# Nanobody Mutations Against a PilZ Strand: A Worked Example

The surface at stake is an exposed stretch of β-strand, flanked by a short loop. It alternates between charged side chains, both acidic and basic, and small greasy ones, so a binder has to satisfy both kinds of chemistry at once. The target is the pilus assembly protein PilZ from Myxococcia, and the binder is a nanobody, a single antibody domain that reaches its target through three loops, CDR1, CDR2 and CDR3. The structures and binding outcomes described here all come from computer prediction; none was measured in a laboratory.

Target sequence: MGDRRDSPRIPLALLVRYPEVGGSFEERGGDVGLGGVYFEERFEPQGAGVELRFKLPTLQEEVRCLGEILRVSDEGEGVFGVHARFEELPSETERALARFIDDNELSRS

Starting nanobody sequence: QVQLVESGGGPVEAGGSLRLSCAASGRTSRTAVTAWFRQAPGKEREFLSVLRKSGKIMSIADSVKGRFTMSRDPAKITVYLQMNGLKPEDTAVYYCAASPEYYVKRVSKPESYDDWGQGTQVTVSS

Co-folded model of the target and the binder:
Amino acid sequence: MGDRRDSPRIPLALLVRYPEVGGSFEERGGDVGLGGVYFEERFEPQGAGVELRFKLPTLQEEVRCLGEILRVSDEGEGVFGVHARFEELPSETERALARFIDDNELSRS
Amino acid sequence: QVQLVESGGGPVEAGGSLRLSCAASGRTSRTAVTAWFRQAPGKEREFLSVLRKSGKIMSIADSVKGRFTMSRDPAKITVYLQMNGLKPEDTAVYYCAASPEYYVKRVSKPESYDDWGQGTQVTVSS
Repeated sequence: MGDRRDSPRIPLALLVRYPEVGGSFEERGGDVGLGGVYFEERFEPQGAGVELRFKLPTLQEEVRCLGEILRVSDEGEGVFGVHARFEELPSETERALARFIDDNELSRS
Repeated sequence: QVQLVESGGGPVEAGGSLRLSCAASGRTSRTAVTAWFRQAPGKEREFLSVLRKSGKIMSIADSVKGRFTMSRDPAKITVYLQMNGLKPEDTAVYYCAASPEYYVKRVSKPESYDDWGQGTQVTVSS
């Protein structure tokens, strides 16, 4: 039927933290696209927000941003899939992200 | 592909209480949310409440807050709706629904749920 993804997503390690919990950022496996991220969790998120940190080879500074949790899926085996959109990214960061995705799309051919 | 069967409906006097059950079977291992809706004659389905897999209530409609409570038996996949202080306007067919995923801002929408029961009639007499 339809594809749940409108744009490419590239595997990338993500550091995540939840505003309502605080504490240390925790590493999660996931992927990144132009509009947001997907990552796997061992528990169901309680709130609607997530703090994100990740590195792009196309940007010198670590990306630090907020995401809005849009969708949660039960992947079984105690794993939850979490889909979050970026709330707001600086233009420089958006451009660096777009270049990163383009570079990985071209290298796949 | 979860089969859902509601039970526990029936006639009840105003002010009374009923406890509805939603029994699930089939592929129940991937059920992220379970919800209750109701539909009165000639009206659209009305969202009542939704429960996380953990058993914690995620949302409840203002119209029934304080009177209706969802819960789950920890050892079973049966979900309940406790209805207290029933009024004639609570007369409706009550449906349970389930989904392996949910959109955080759309849990009250019927379109968000993949699987539905056939419903159980609740009739509240004055």

Residues are numbered sequentially along each chain, not by an antibody scheme. On the target, the strand residues run from Glu68 to Gly76, with Phe80 nearby, and the loop contributes Glu44, Pro45, Gln46 and Ala48. In the starting model, the binder's CDR3 lies along the strand: Pro100, Tyr102 and Val104 make backbone-to-backbone hydrogen bonds with the target's Asp74, Val72 and Leu70. CDR1 sits near Asp74 and Glu75, and CDR2 near Glu44 and Asp74. Each trial changes the template, the best design so far.

## Trial 1: S29E

Ser29, in CDR1, only grazes the target's Asp74. The mutation puts a longer, acidic side chain there. If S29E is made, the binder is predicted to bind the target far worse. The model finds no arrangement it can trust, so there are no new contacts to read. A likely reason is that glutamate brings both bulk and negative charge close to an aspartate. The template is unchanged.

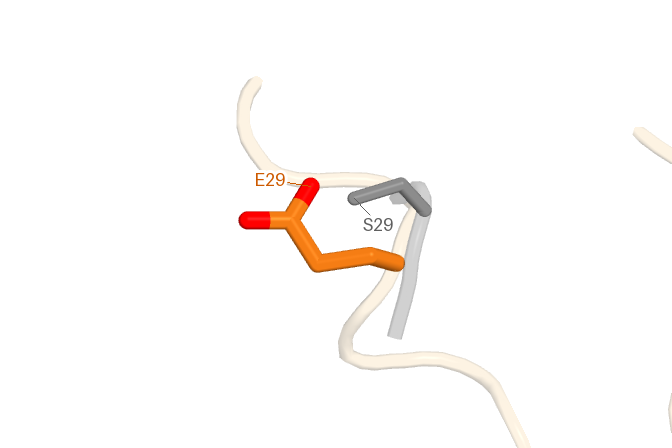
Close-up of S29E laid onto the earlier design's pose, with the old side chain gray, the new one orange and the target blue, though no target residue is close enough to be drawn. The close-ups each come from a single predicted structure, whose polar contacts are dashed; the text counts only contacts that most of the models share.

## Trial 2: R30T

Arg30, next door in CDR1, packs against the target's Glu75, and its side chain hydrogen-bonds to that residue's backbone. Threonine is shorter and uncharged. When R30T is introduced into the template, predicted binding to the target declines sharply, and no dependable pose emerges. Threonine probably cannot replace the reach and positive charge that arginine offers this acidic patch. Arg30 stays.

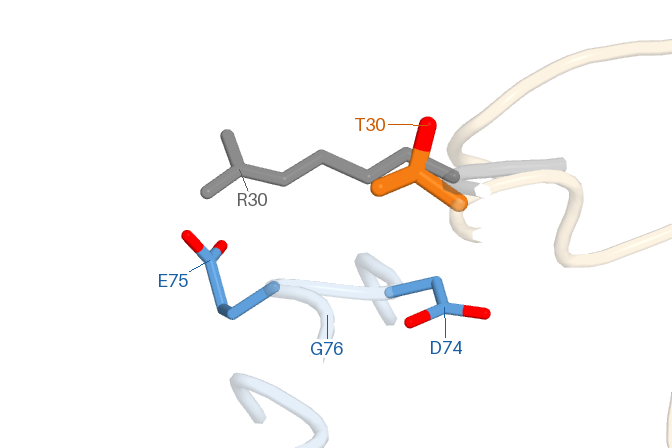
Close-up of R30T, with target residues Asp74, Glu75 and Gly76.

## Trial 3: Y103Q

Tyr103, in CDR3, packs on the target's Arg71. Glutamine swaps the aromatic ring for a flexible polar chain. In the presence of Y103Q, predicted binding to the target appears unaffected. Gln103 still packs on Arg71, which suggests that this contact does not depend on an aromatic ring. With no gain, the template keeps Tyr103.

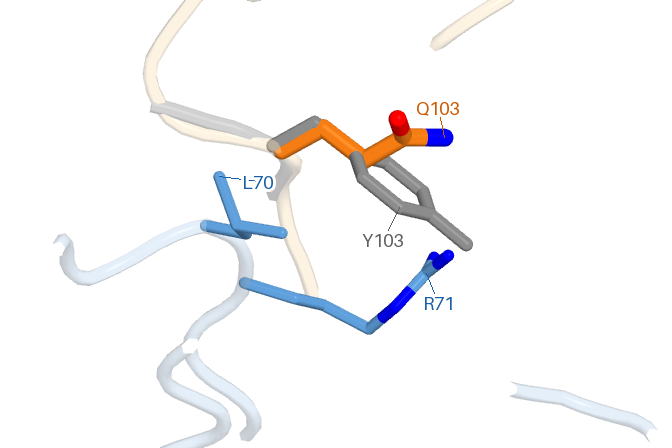
Close-up of Y103Q, with target residues Leu70 and Arg71.

## Trial 4: A32K

Ala32, in CDR1, lightly brushes the target's Asp74. Lysine adds a long, positively charged chain. Predicted binding strength for the A32K variant seems far lower than for the template, and the model cannot place the binder with confidence. A positive charge might be thought to suit Asp74, so the likelier problem is size: a long chain stands where a methyl group was. Ala32 is retained.

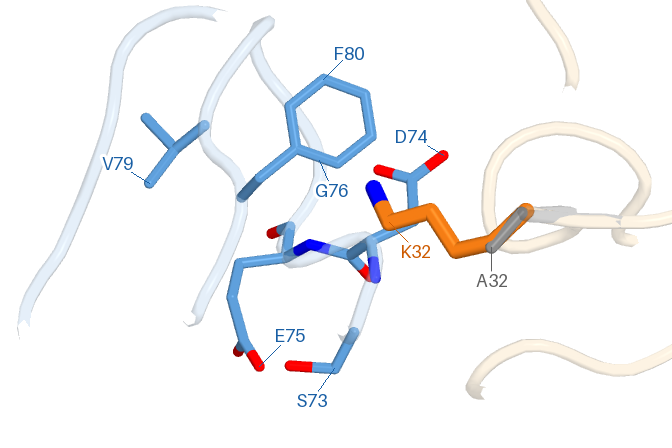
Close-up of A32K laid onto the earlier design's pose, with target residues including Asp74, Glu75 and Phe80.

## Trial 5: S29Y + K56S

Two mutations are made together. Ser29 again starts with its slight touch on Asp74, and Lys56, in CDR2, just reaches the target's Gln46. Tyrosine enlarges the first position, while serine shortens the second. Carrying S29Y + K56S, the binder is expected to attach to the target far less firmly, without a reliable pose. Bulk at position 29 may be to blame, but the pair was not separated, so the loss cannot be assigned to either change. Neither is carried forward.

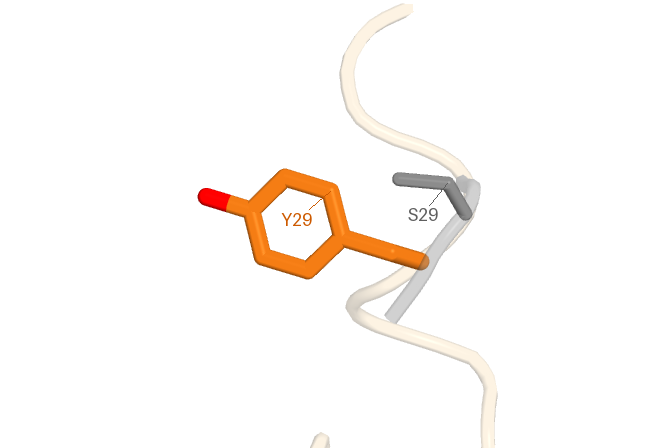
Close-up of S29Y laid onto the earlier design's pose, with no target residue close enough to be drawn.

## Trial 6: S112N

Ser112 lies towards the end of CDR3 and makes no lasting contact with the target. Asparagine is somewhat larger but still polar and uncharged. The S112N variant is predicted to engage the target far more strongly than the template does. Asn112 itself touches nothing on the target; the one recorded gain is at Val104, which now also packs on Leu70. That small change hardly accounts for so large an effect, and the contacts leave it unexplained. S112N joins the template.

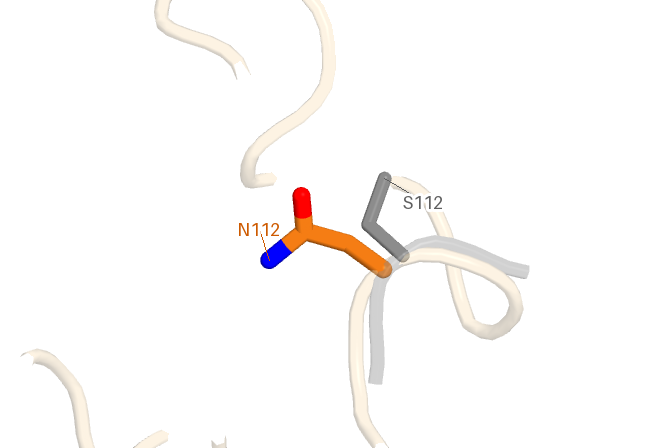
Close-up of S112N, with no target residue close enough to be drawn.

## Trial 7: V104I

Val104, in CDR3, packs on the target's Ile69 and Leu70 and pairs with Leu70 through its backbone. Isoleucine is equally greasy but one carbon larger. If V104I is made, the binder is predicted to bind the target far worse. Ile104 keeps the backbone pairing and the packing on Ile69, but loses the packing on Leu70, and the whole pose shifts. The extra carbon may fit poorly in this setting. Val104 remains.

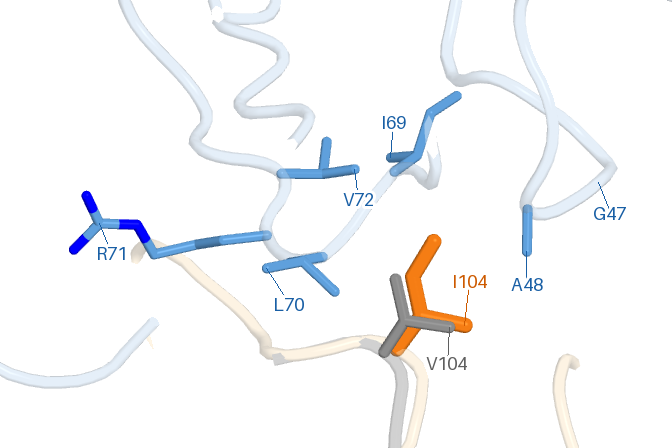
Close-up of V104I, with target residues including Ala48, Ile69 and Leu70.

## Trial 8: Y103P

Tyr103 still packs on Arg71. Proline replaces it with a compact ring that is tied back into the binder's own backbone. When Y103P is introduced into the template, predicted binding to the target declines severely, and no credible pose is found. Since glutamine is tolerated here, losing the aromatic ring is not a sufficient explanation; proline's rigidity, between two residues that pair with the strand, is a more likely one. The template does not change.

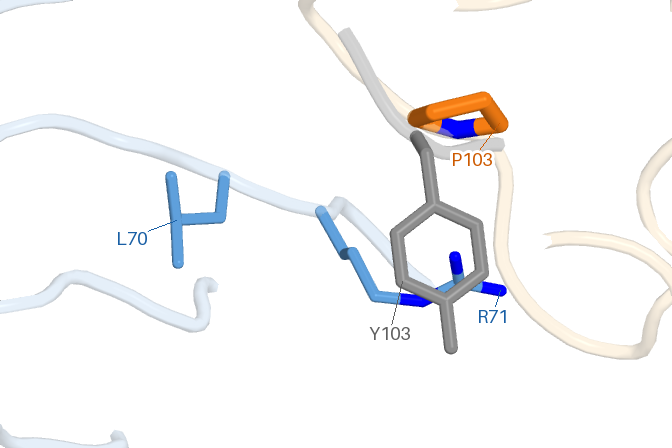
Close-up of Y103P, with target residues Leu70 and Arg71.

## Trial 9: M58L

Met58, in CDR2, makes only a marginal touch on the target's Glu44. Leucine is similarly greasy but shorter and branched. In the presence of M58L, predicted binding to the target appears diminished. Leu58 loses the slight touch, although the binder's Arg52 gains a hydrogen bond to Gln46. The contacts give no clear reason for the decline. Met58 stays in place.

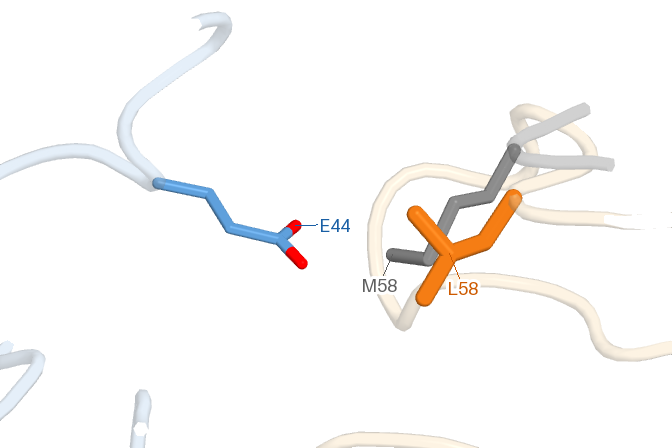
Close-up of M58L, with target residue Glu44.

## Trial 10: S29F

Ser29 is tested again beside Asp74, this time with a large, wholly nonpolar ring. Predicted binding strength for the S29F variant seems far lower than for the template, and the model reaches no trustworthy pose. Phenylalanine carries no charge, so repulsion cannot be the cause here; its size is a plausible one. Ser29 is kept.

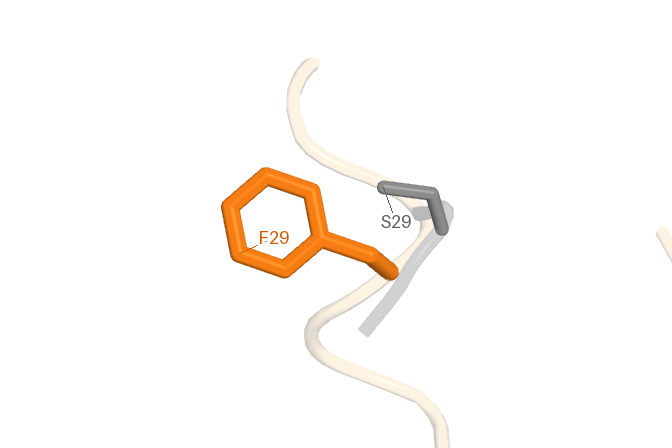
Close-up of S29F laid onto the earlier design's pose, with no target residue close enough to be drawn.

## Trial 11: R52L

Arg52, in CDR2, is richly connected. It packs on the target's Glu44 and Gln46, forms a salt bridge with Glu44, and hydrogen-bonds through its side chain to the backbone of Pro45 and Gln46. Leucine can make none of those polar contacts. Carrying R52L, the binder is nevertheless expected to attach to the target more firmly. Leu52 packs only on Glu44. Nearby, Lys53 gains a backbone hydrogen bond to Glu44 and packing on Phe80, and Arg30 now packs on Asp74, while some packing by Lys53, Tyr102 and Val104 is lost. The new contacts around Lys53 may repay what arginine gave up, though this remains an inference. R52L is carried forward alongside S112N.

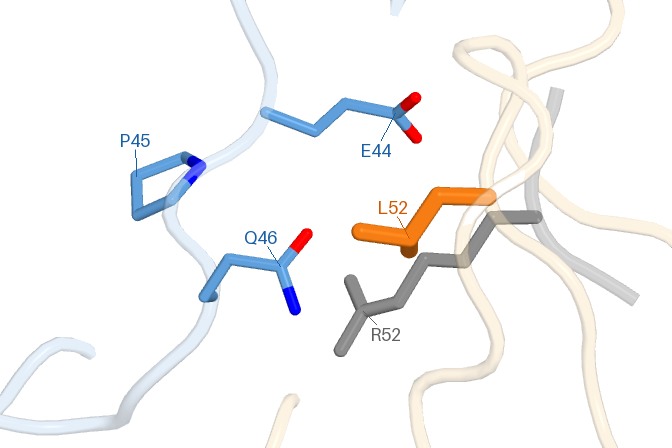
Close-up of R52L, with target residues Glu44, Pro45 and Gln46.

## Trial 12: K105L

Lys105, in CDR3, forms a salt bridge with the target's Glu68. Leucine removes the charge. The K105L variant is predicted to engage the target about as strongly as the template does. Leu105 makes only faint contact with Ala48 and Glu68, and Lys56 loses its packing on Gln46. The salt bridge therefore seems to contribute little overall, perhaps because leucine's greasy contact offsets its loss. Lys105 stays.

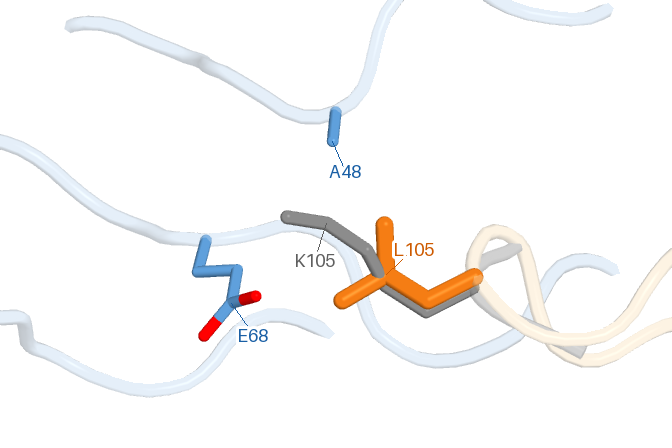
Close-up of K105L, with target residues Ala48 and Glu68.

## Trial 13: Y102A

Tyr102, near the middle of CDR3, packs on the target's Val72 and pairs with it backbone to backbone. Alanine keeps the backbone but removes the ring. If Y102A is made, the binder is predicted to bind the target far worse, with no pose the model can stand behind. The loss probably reflects the missing aromatic surface over Val72. Tyr102 is retained.

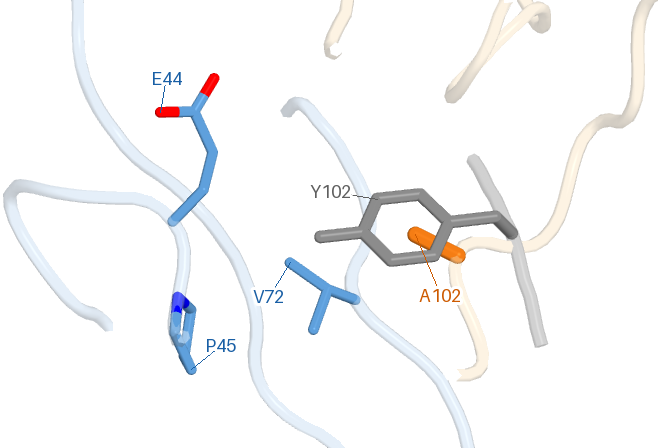
Close-up of Y102A, with target residues Glu44, Pro45 and Val72.

## Trial 14: Y103G + V104T

Two neighbours in CDR3 change together. Tyr103 packs on Arg71; Val104 packs on Ala48 and Ile69 and pairs with Leu70 through its backbone. Glycine removes one side chain entirely, and threonine makes the other more polar. When Y103G + V104T is introduced into the template, predicted binding to the target declines greatly, and no firm pose results. A flexible glycine and a polar group on a greasy patch could each do harm, but the trial cannot separate them. Both original residues stay.

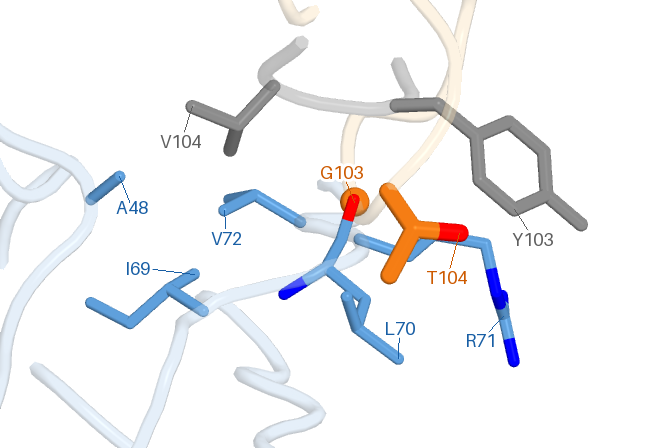
Close-up of Y103G + V104T laid onto the earlier design's pose, with target residues including Ile69, Leu70 and Arg71.

## Trial 15: S29T + V104I

Ser29 still grazes Asp74, and Val104 has the same contacts as in the previous trial. Threonine and isoleucine each add only a little bulk. In the presence of S29T + V104I, predicted binding to the target appears unaffected. Thr29 touches Asp74 as lightly as serine did, and Ile104 keeps every contact valine had. The modest size of both changes may explain why the pair is tolerated. The template is left as it was.

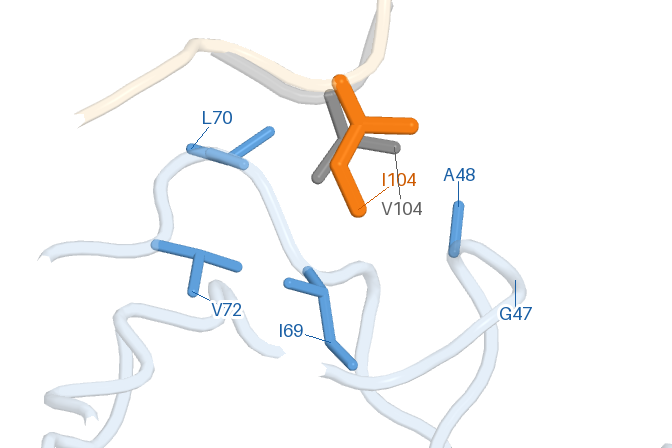
Close-up of V104I, with target residues including Ala48, Ile69 and Leu70.

## Trial 16: R30E

Arg30 now packs on both Asp74 and Glu75. Glutamate reverses its charge. Predicted binding strength for the R30E variant seems far lower than for the template, and the pose cannot be resolved with confidence. An acid facing two acids is likely to be repelled. Arg30 stays once more.

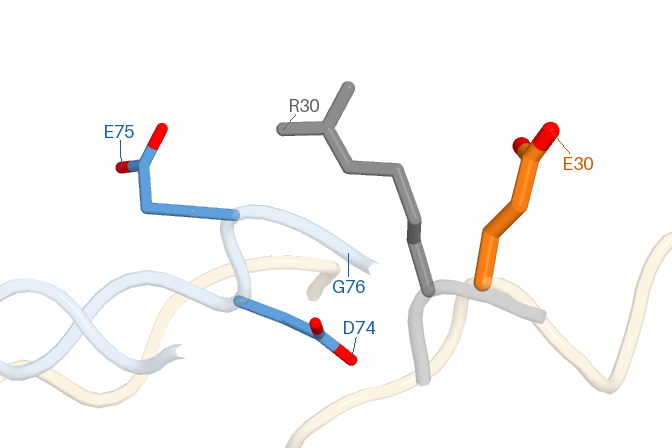
Close-up of R30E, with target residues Asp74, Glu75 and Gly76.

## Trial 17: K53Y

Lys53, in CDR2, does three things: its backbone hydrogen-bonds to Glu44, its charge forms a salt bridge with Asp74, and its chain packs on Phe80. Tyrosine offers an aromatic ring without the charge. Carrying K53Y, the binder is expected to attach to the target less firmly. Tyr53 keeps the backbone bond and the packing on Phe80 but loses the salt bridge, which is the probable cost. Lys53 is kept.

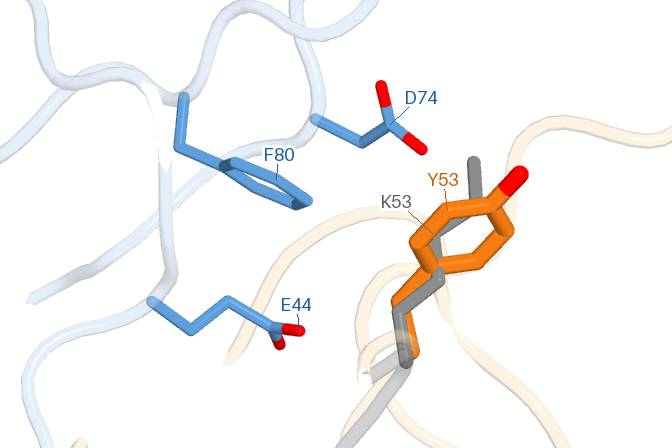
Close-up of K53Y, with target residues Glu44, Asp74 and Phe80.

## Trial 18: K53R

The same lysine is now replaced by arginine, which keeps the positive charge on a larger, flatter head group. The K53R variant is predicted to engage the target less strongly than the template does. Arg53 keeps the backbone bond and the salt bridge but no longer packs on Phe80, and Val104 gains packing on Leu70. The lost contact with Phe80 may be what matters. Lysine remains.

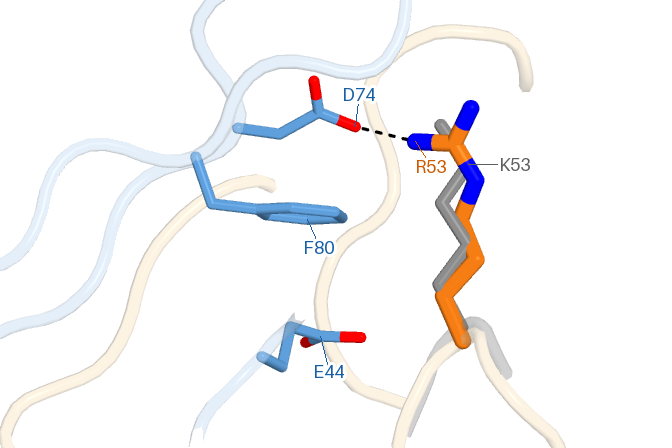
Close-up of K53R, with target residues Glu44, Asp74 and Phe80.

## Trial 19: M58L + R106T

Met58, in CDR2, and Arg106, in CDR3, both lack a lasting contact with the target in this template. Leucine replaces the first, and the smaller, uncharged threonine replaces the second. If M58L + R106T is made, the binder is predicted to bind the target better. Leu58 lightly touches Gln46, Thr106 touches nothing, and Arg30 loses its packing on Asp74. These contacts do not explain the gain, and the two mutations cannot be credited separately. Both enter the template.

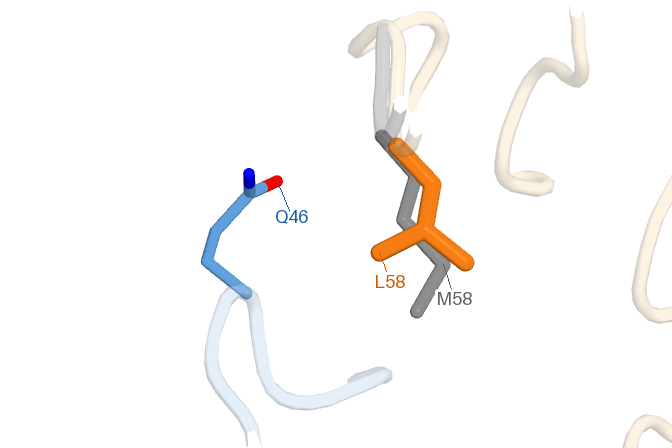
Close-up of M58L, with target residue Gln46.

## The Best Design

The best design carries R52L, M58L, R106T and S112N, and its predicted binding is far stronger than that of the starting nanobody.

Final nanobody sequence: QVQLVESGGGPVEAGGSLRLSCAASGRTSRTAVTAWFRQAPGKEREFLSVLLKSGKILSIADSVKGRFTMSRDPAKITVYLQMNGLKPEDTAVYYCAASPEYYVKTVSKPENYDDWGQGTQVTVSS

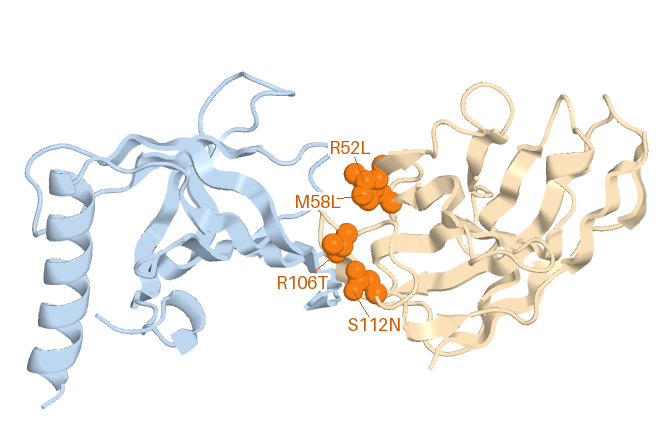
The whole final complex, with the target pale blue, the binder pale orange and the side chains that differ from the start shown as orange spheres.

## What This Target Wants from a Binder

The predictions favor a CDR3 that runs along the target's strand, with Pro100, Tyr102 and Val104 pairing backbone to backbone. Position 102 calls for an aromatic side chain over Val72, since alanine is heavily penalized. Position 104 suits a compact greasy residue: valine is the safest choice, because isoleucine fails badly in one template yet is tolerated, together with S29T, in a later one. Position 103 accepts tyrosine or glutamine against Arg71, but proline is best avoided. Glycine there remains doubtful, having been tried only alongside V104T. At position 105, the salt bridge to Glu68 appears dispensable.

CDR1 needs arginine at position 30, facing the acidic Asp74 and Glu75; neither threonine nor glutamate serves. Its neighbours should stay small. Position 29 does poorly with glutamate, phenylalanine and, in a paired trial, tyrosine, while threonine is tolerated in another pair. Lysine at position 32 is also strongly disfavored.

In CDR2, lysine suits position 53 because it can reach Asp74 and Phe80 together, whereas tyrosine and arginine each keep only one of those contacts. Position 52 favors leucine over arginine, a reminder that more polar contacts need not mean stronger predicted binding. The benefits of S112N and of M58L with R106T are best treated as observations without a clear mechanism. M58L alone was unfavorable in an earlier template, so its value may depend on its partner or on the changes made in between.